Q: What is the target?

A: It is an anti-sigma factor antagonist from Streptomyces.

Q: Here is its sequence: MTHSQTLALTVGYPARSIAVLTVVGEIDVESVPVLRTRALGLIRQGRPHLVLDMAAVEFCDSAGLNAMITILRYAKDRHGSLSLAALSPQVARLLDVTGVGDLIPVLPTTAEVLTRITTTPGDAPEEAELL

The starting design is a 71-residue minibinder: SYAAAAIQKLAANIVEDEELKDMIRKVIKKDYGKNPKGVSEEKLEELVGFFREAGRRYKIKQLKKQGLIPN

Computed backbone of the complex, before any changes:
């Protein structure tokens, strides 16, 4: 019996230029490659606005933060964005004490993030893309 | 991408808090692009705890992969 699946990822597409990556499990040095590869792939394949839904993430370490910054930079280079939704207290505190929370938008829910992306000048898709 | 993973793997073996704080300052600067001088001593002490916990988790996972403890 496998004891742990450290990270499970599922994808939703609320608009043509937006992907929501739902993350379940722990983001750590062992699982980061899976997260990074999937996230960068989504952006490269035409979803430059990426949302990480982290409601089911109970632990994230410093390698996880580094991965998020890498994803952020990749998205910005392609005129997109990275946003985080529904952080646990541990993850929120880690972003705060490291100062990374100043770099990446964080909102309580994925719905609020999606509203922010579609109504913020410069971050909104060039076309009004709603599903 | 580089410093955070390496330092975290070693964090459980670093006895002195001040040694680990110096390494964490490098992570903040090199990996996160933030000024480590803007991080209070209290926050650095908290980060020592975060790095040690992450290091402990990493060691346990390696022991499980090697078959030295149950999965």
């Amino acid at each position: 019996m496998t004891h742990s699946q450290t990270l499970a990822l599922t994808v939703g597409y609320p608009a043509r230029s937006i992907a929501v990556l739902t993350v379940v499990g722990e983001i750590d040095v062992e699982s980061v490659p899976v997260l990074r590869t999937r996230a960068l792939g989504l952006i490269r394949q035409g979803r430059p606005h990426l949302v990480l839904d982290m409601a089911a993430v109970e632990f994230c370490d410093s390698a996880g933060l580094n991965a998020m910054i890498t994803i952020l930079r990749y998205a910005k280079d392609r005129h997109g964005s990275l946003s985080l939704a529904a952080l646990s207290p541990q993850v929120a505190r880690l972003l705060d004490v490291t100062g990374v929370g100043d770099l990446i938008p964080v909102l309580p829910t994925t719905a609020e993030v999606l509203t922010r992306i579609t109504t913020t000048p410069g971050d909104a898709p060039e076309e009004a893309e709603l599903l | 991408s580089y410093a955070a993973a390496a330092i975290q793997k070693l964090a459980a073996n670093i006895v002195e808090d001040e040694e680990l704080k110096d390494m964490i300052r490098k992570v903040i600067k090199k990996d996160y692009g933030k000024n480590p001088k803007g991080v209070s001593e209290e926050k650095l002490e908290e980060l020592v705890g975060f790095f040690r916990e992450a290091g402990r988790r990493y060691k346990i996972k390696q022991l499980k992969k090697q078959g030295l403890i149950p999965n």

Where does it sit?

A: It covers a largely hydrophobic target patch around L65, I69, L94, V97 and V100, and an acidic loop carrying E26, D28 and E30. Structures and outcomes here are all computed, not measured, with each effect drawn from comparing predicted interfaces.

Q: Binder Y32 hydrogen-bonds to target S62's backbone and lies against L65, I69, T98 and V100. Binder K43 touches target V97, while S1 and G38 have no steady partners. How would binding shift with S1E, Y32F, G38D and K43Q?

A: It is predicted to strengthen, making this the running best. F32 loses the hydrogen bond, keeps the packing and adds target N66, and Q43 stays on V97. Phenylalanine may suit this nonpolar patch, but no change is isolated.

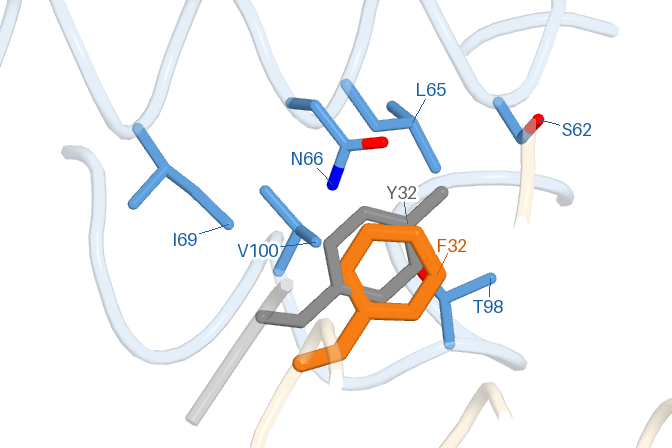
Y32F beside target S62, L65, I69 and V100, with the old side chain gray, the new one orange and target residues blue. The close-ups each come from a single predicted structure, whose polar contacts are dashed; the text follows the consensus of the predictions, so the two can differ.

Q: Binder A4 and Q8 hydrogen-bond to target S62, Q8 also to D61. L47 touches target V97, and F50 rests on R93 and L94. Is the A4I, Q8A, L47A, F50E variant going to bind worse?

A: Yes, far worse in the prediction, which finds no reliable placement. Removing hydrogen bonds and hydrophobic bulk together probably costs too much.

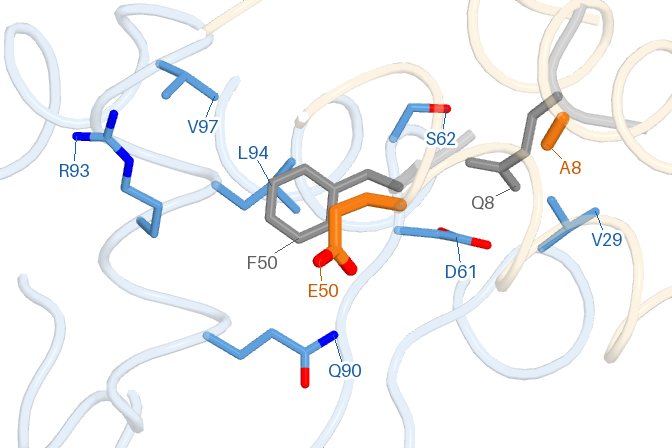
F50E and Q8A overlaid on the earlier pose, near target D61, S62, R93 and L94.

Q: Binder K34 and L47 contact target V97, A54 grazes F59 and D61, and K61 pairs with E26 and D28. Is the K34H, L47H, A54K, K61R variant a weaker or stronger partner?

A: Much weaker, the prediction suggests, with no dependable binding mode. Lysine may crowd position 54, and histidine may suit target V97 less than leucine does.

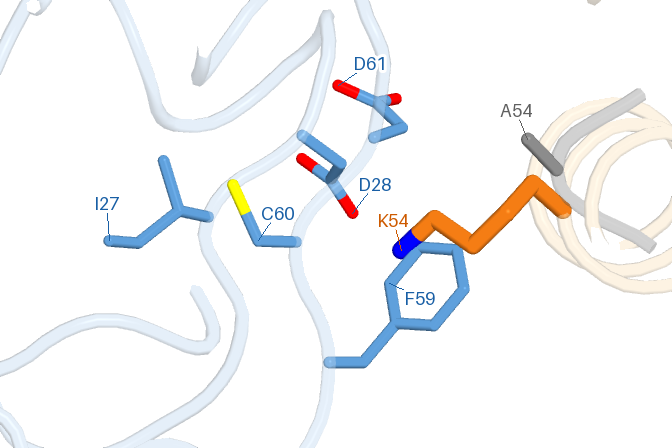
A54K overlaid on the earlier pose, near target D28, F59 and D61.

Q: Binder Y2 contacts target N66 and T70, while R57 salt-bridges to E26 and leans on F59. Do Y2H and R57Y hurt binding?

A: Yes, predicted binding suffers greatly. H2 hydrogen-bonds to target N66 and Y57 to D28, but target E26 loses its salt bridges to binder positions 57 and 61. New neutral contacts apparently cannot replace that charge pairing.

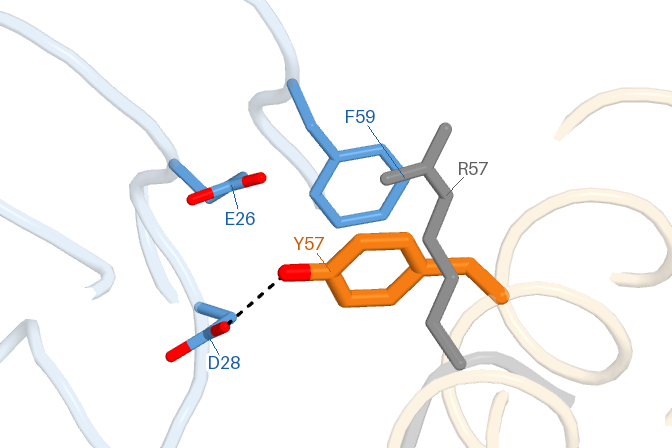
R57Y beside target E26, D28 and F59.

Q: Binder D31 brushes target N66 and I69, F50 rests on R93 and L94, and Q62 and K65 engage E30. With D31K, F50K, Q62H and K65R, would the complex be more or less stable?

A: Far less stable as modelled, and its arrangement is uncertain. One plausible cause is trading an aromatic ring for a positive charge beside target R93.

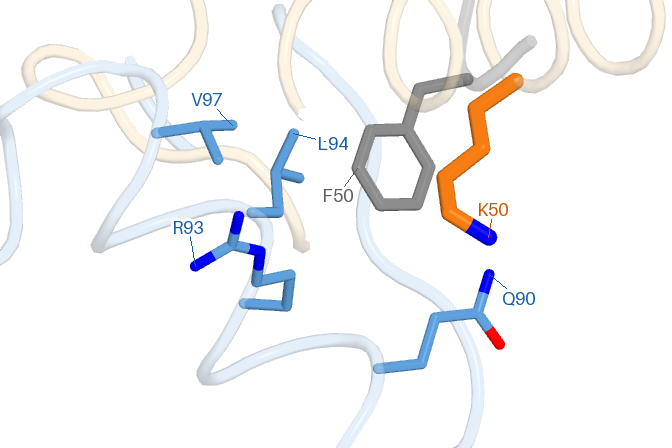
F50K overlaid on the earlier pose, near target Q90, R93, L94 and V97.

Q: Binder Y2 contacts target N66 and T70, Q8 bonds to D61 and S62, F32 covers the hydrophobic patch, and A54 grazes F59 and D61. How would binding shift with Y2R, Q8Y, F32D and A54I?

A: It is expected to weaken sharply, and no convincing complex emerges. Burying aspartate against target L65, I69 and V100 is probably costly, though the other changes may contribute.

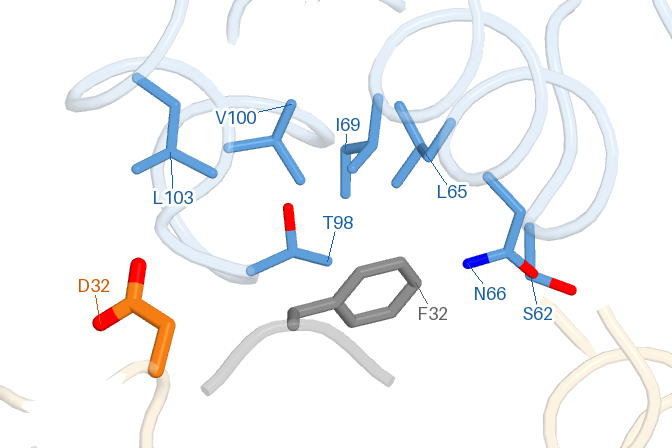
F32D overlaid on the earlier pose, near target L65, I69, T98 and V100.

Q: Binder K9 only skims target V29, and K64 has no steady partner. Is the K9Y, K64R variant going to bind worse?

A: No, it is predicted to bind better and becomes the running best. Neither new side chain holds a steady contact. Binder A3 gains target S62, and A4 and I7 gain V29, while Y2's contacts and Q8's hydrogen bond to D61 disappear. The first helix may settle differently, but the contacts do not clearly explain the gain.

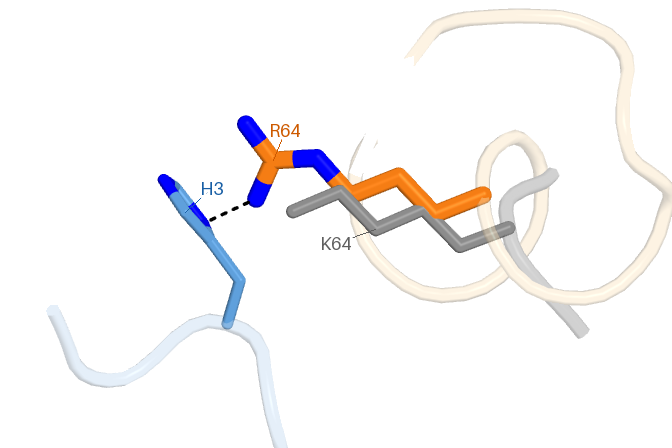
K64R shown with target H3.

Q: Binder F50 lies against target Q90, R93 and L94, while R64 has no regular contact. Does adding F50L and R64E make a weaker or stronger partner?

A: A much weaker one, by prediction. L50 hardly reaches target L94 and V97, suggesting that leucine cannot fill the ring's space. The charge reversal at binder position 64 could also matter.

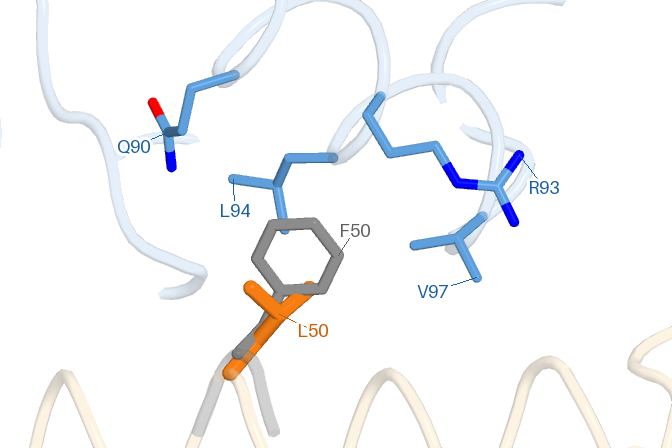
F50L beside target Q90, R93, L94 and V97.

Q: Binder F32 nestles among target L65, I69 and V100, and A54 touches D61. Do F32W and A54H hurt binding?

A: Yes, computed binding drops steeply, leaving no trustworthy placement. Both side chains grow, so crowding is a reasonable guess.

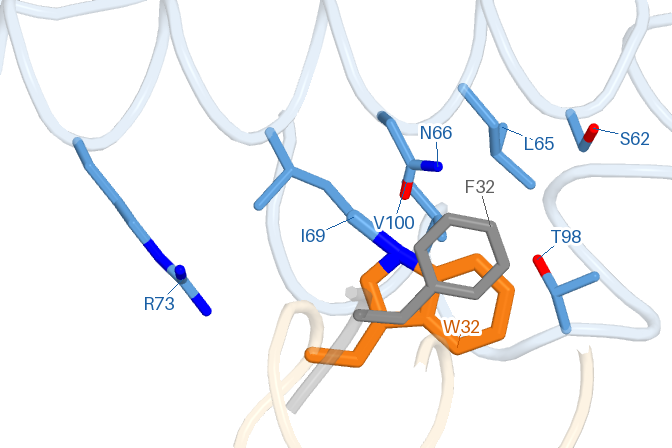
F32W beside target L65, I69, R73 and V100.

Q: Binder E53 just reaches target F59, and R64 lacks a steady partner. With E53F and R64Y, would the complex be more or less stable?

A: Much less stable, the prediction says. F53 settles against target F59, but binder A3, A4 and I7 lose their contacts. Those losses may outweigh the gains, though the cause is unclear.

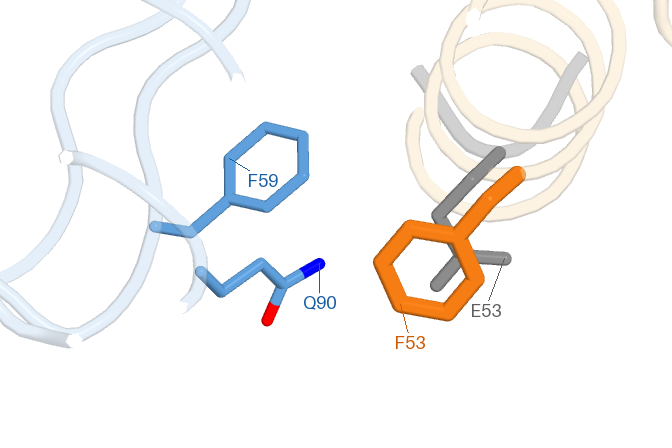
E53F beside target F59 and Q90.

Q: Binder E1 grazes target N66 and E53 grazes F59. F50 covers target Q90, R93 and L94, and K65 pairs with E30. How would binding shift with E1R, F50N, E53D and K65L?

A: It is predicted to weaken greatly, with no well-defined complex. Losing both the ring and a salt bridge is the likely reason.

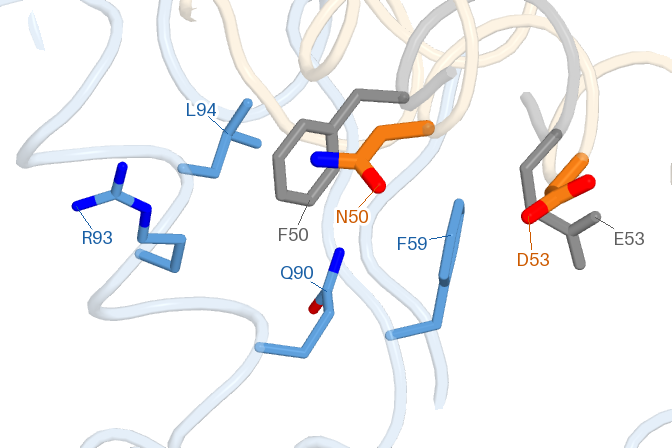
F50N and E53D overlaid on the earlier pose, near target F59, Q90, R93 and L94.

Q: Binder E46 salt-bridges to target R93, and K61 to E26 and D28. Is the E46K, K61R variant going to bind worse?

A: Yes, far worse as computed, and the binder cannot be placed reliably. K46 probably repels target R93. K61R keeps its charge but cannot be assumed harmless.

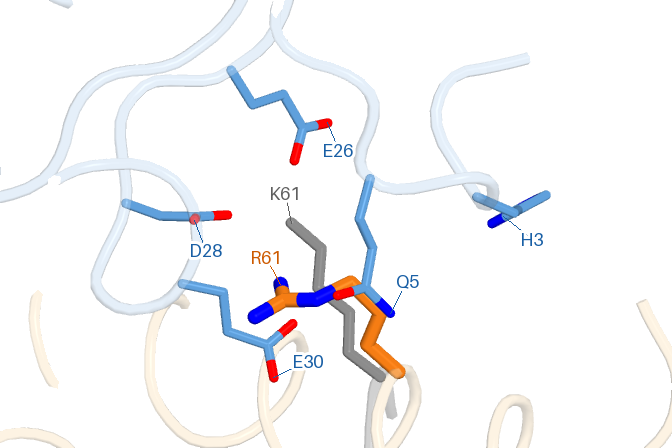
K61R overlaid on the earlier pose, near target Q5, E26 and D28.

Q: Binder A4 touches target V29, and E46 both lies along and pairs with R93. Is the A4L, E46D variant a weaker or stronger partner?

A: Far weaker, it appears from the prediction, which yields no credible pose. Leucine may be too bulky, or aspartate too short to reach target R93.

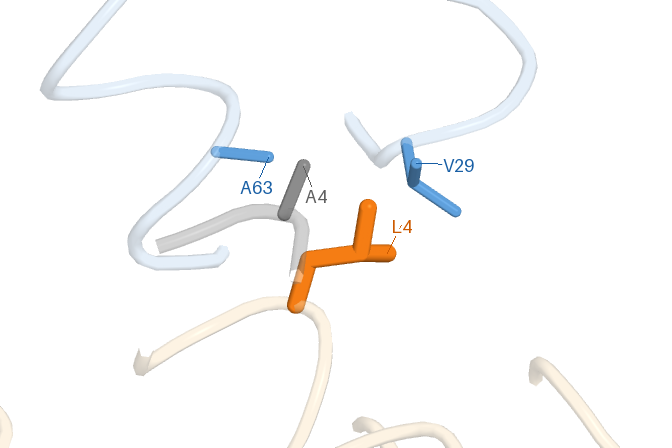
A4L beside target V29 and A63.

Q: Binder E1 brushes target N66, while K34 touches G99 and L103 and salt-bridges to D102. Do E1S and K34L hurt binding?

A: No, they help predicted binding, and both enter the running best. The restored S1 rests on target N66. L34 gives up the salt bridge but contacts target G99, V100 and L103, while binder L47 gains T98 and F50 gains V97. Leucine in this loop plausibly extends the hydrophobic interface, though serine may share the credit.

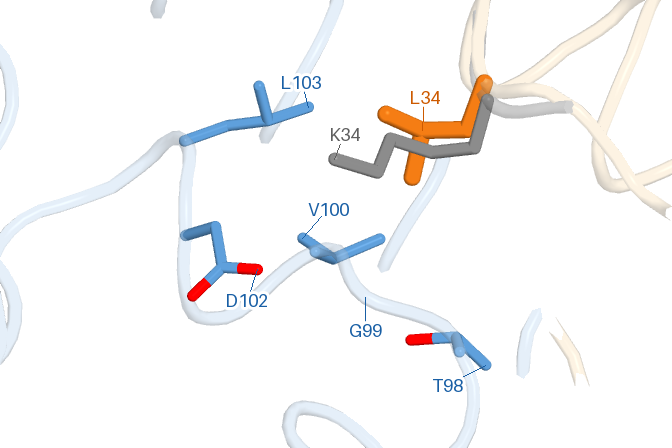
K34L beside target G99, V100, D102 and L103.

Q: Binder F32 touches target L65, N66, I69, T98 and V100, and L34 touches G99, V100 and L103. With F32W and L34I, would the complex be more or less stable?

A: Far less stable in the model. W32 gains a backbone hydrogen bond with target R73 but loses N66 and V100, and I34 merely skims T98. Shape seems to matter here as well as hydrophobicity.

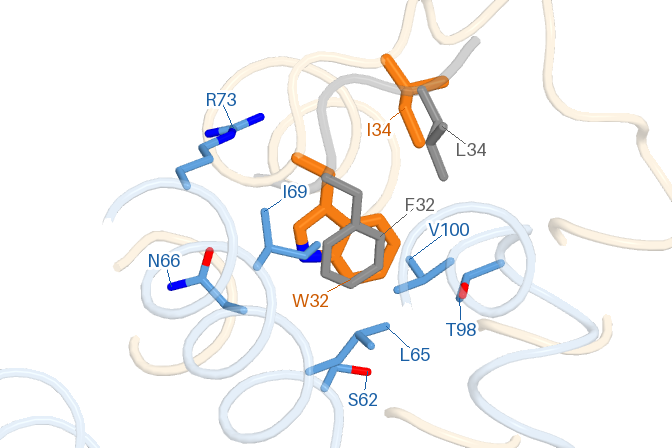
F32W and L34I beside target L65, I69, R73 and T98.

Q: Binder A3 touches target S62, Q43 meets V97, R57 engages E26 and F59, and Y58 covers V29 and E30. How would binding shift with A3Y, Q43L, R57W and Y58W?

A: It is expected to fall sharply, with no clear docking position. Added bulk and the loss of arginine's charge could both contribute.

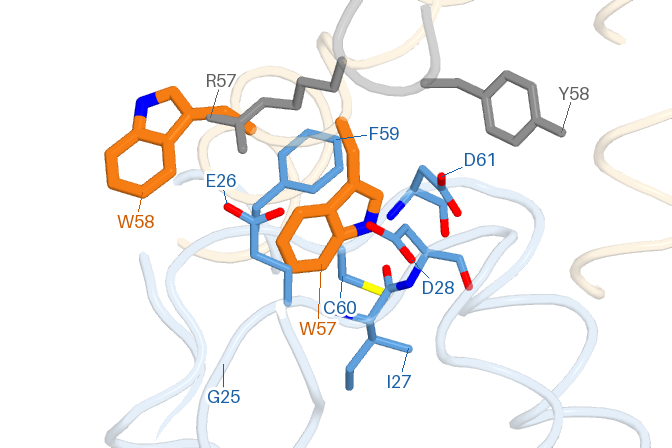
R57W and Y58W overlaid on the earlier pose, near target E26, D28 and F59.

Q: Binder F32 and L34 share target V100, F51 touches S62, and R64 grazes H3. Is the F32W, L34V, F51Y, R64H variant going to bind worse?

A: Yes, much worse by prediction. W32 retains only target L65 and I69, Y51 stays on S62, and V34 and H64 have no steady contacts. Uncovering the area around target V100 probably contributes.

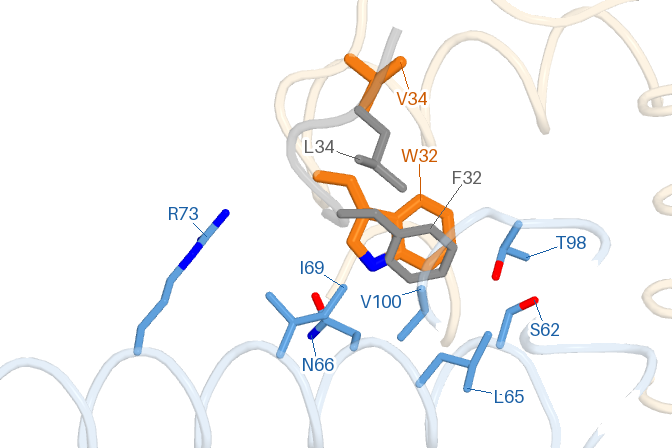
F32W and L34V beside target L65, I69, T98 and V100.

Q: Binder F50 spans target Q90, R93, L94 and V97, and A54 sits against D61. Is the F50D, A54L variant a weaker or stronger partner?

A: Far weaker as modelled, with no settled geometry. Aspartate likely cannot replace the ring's packing, and leucine may not fit at position 54.

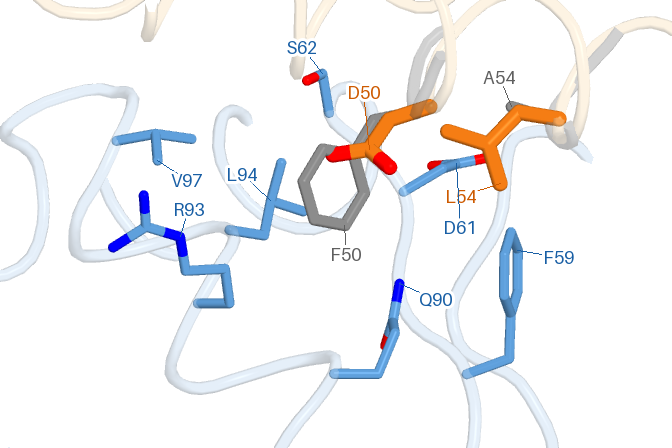
F50D and A54L overlaid on the earlier pose, near target D61, R93, L94 and V97.

Q: Which design is best overall?

A: The one carrying K9Y, Y32F, K34L, G38D, K43Q and K64R. It is predicted to bind far better than the start, with a confidently modelled interface.

Its sequence is: SYAAAAIQYLAANIVEDEELKDMIRKVIKKDFGLNPKDVSEEQLEELVGFFREAGRRYKIKQLRKQGLIPN

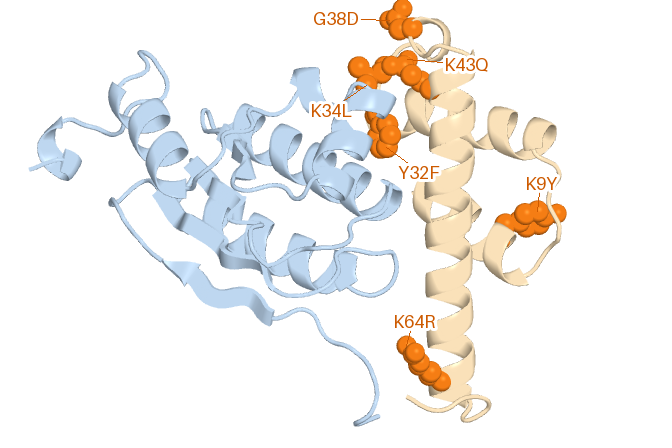
The whole final complex, with the target pale blue, the binder pale orange and side chains that differ from the start as orange spheres.

Q: What does this target want from a binder?

A: The predictions favor closely fitted hydrophobic side chains: binder F32 against target L65, I69 and V100, L34 against V100 and L103, L47 against V97 and T98, and F50 against R93, L94 and V97. They also favor complementary charges, with binder E46 facing target R93, and binder R57, K61 and K65 facing the target's E26, D28 and E30.

They disfavor variants that replace binder F50, put tryptophan or aspartate at 32, enlarge A4 or A54, alter E46, or swap R57 for an aromatic residue. Because the changes come in groups, each preference for a single position remains an inference.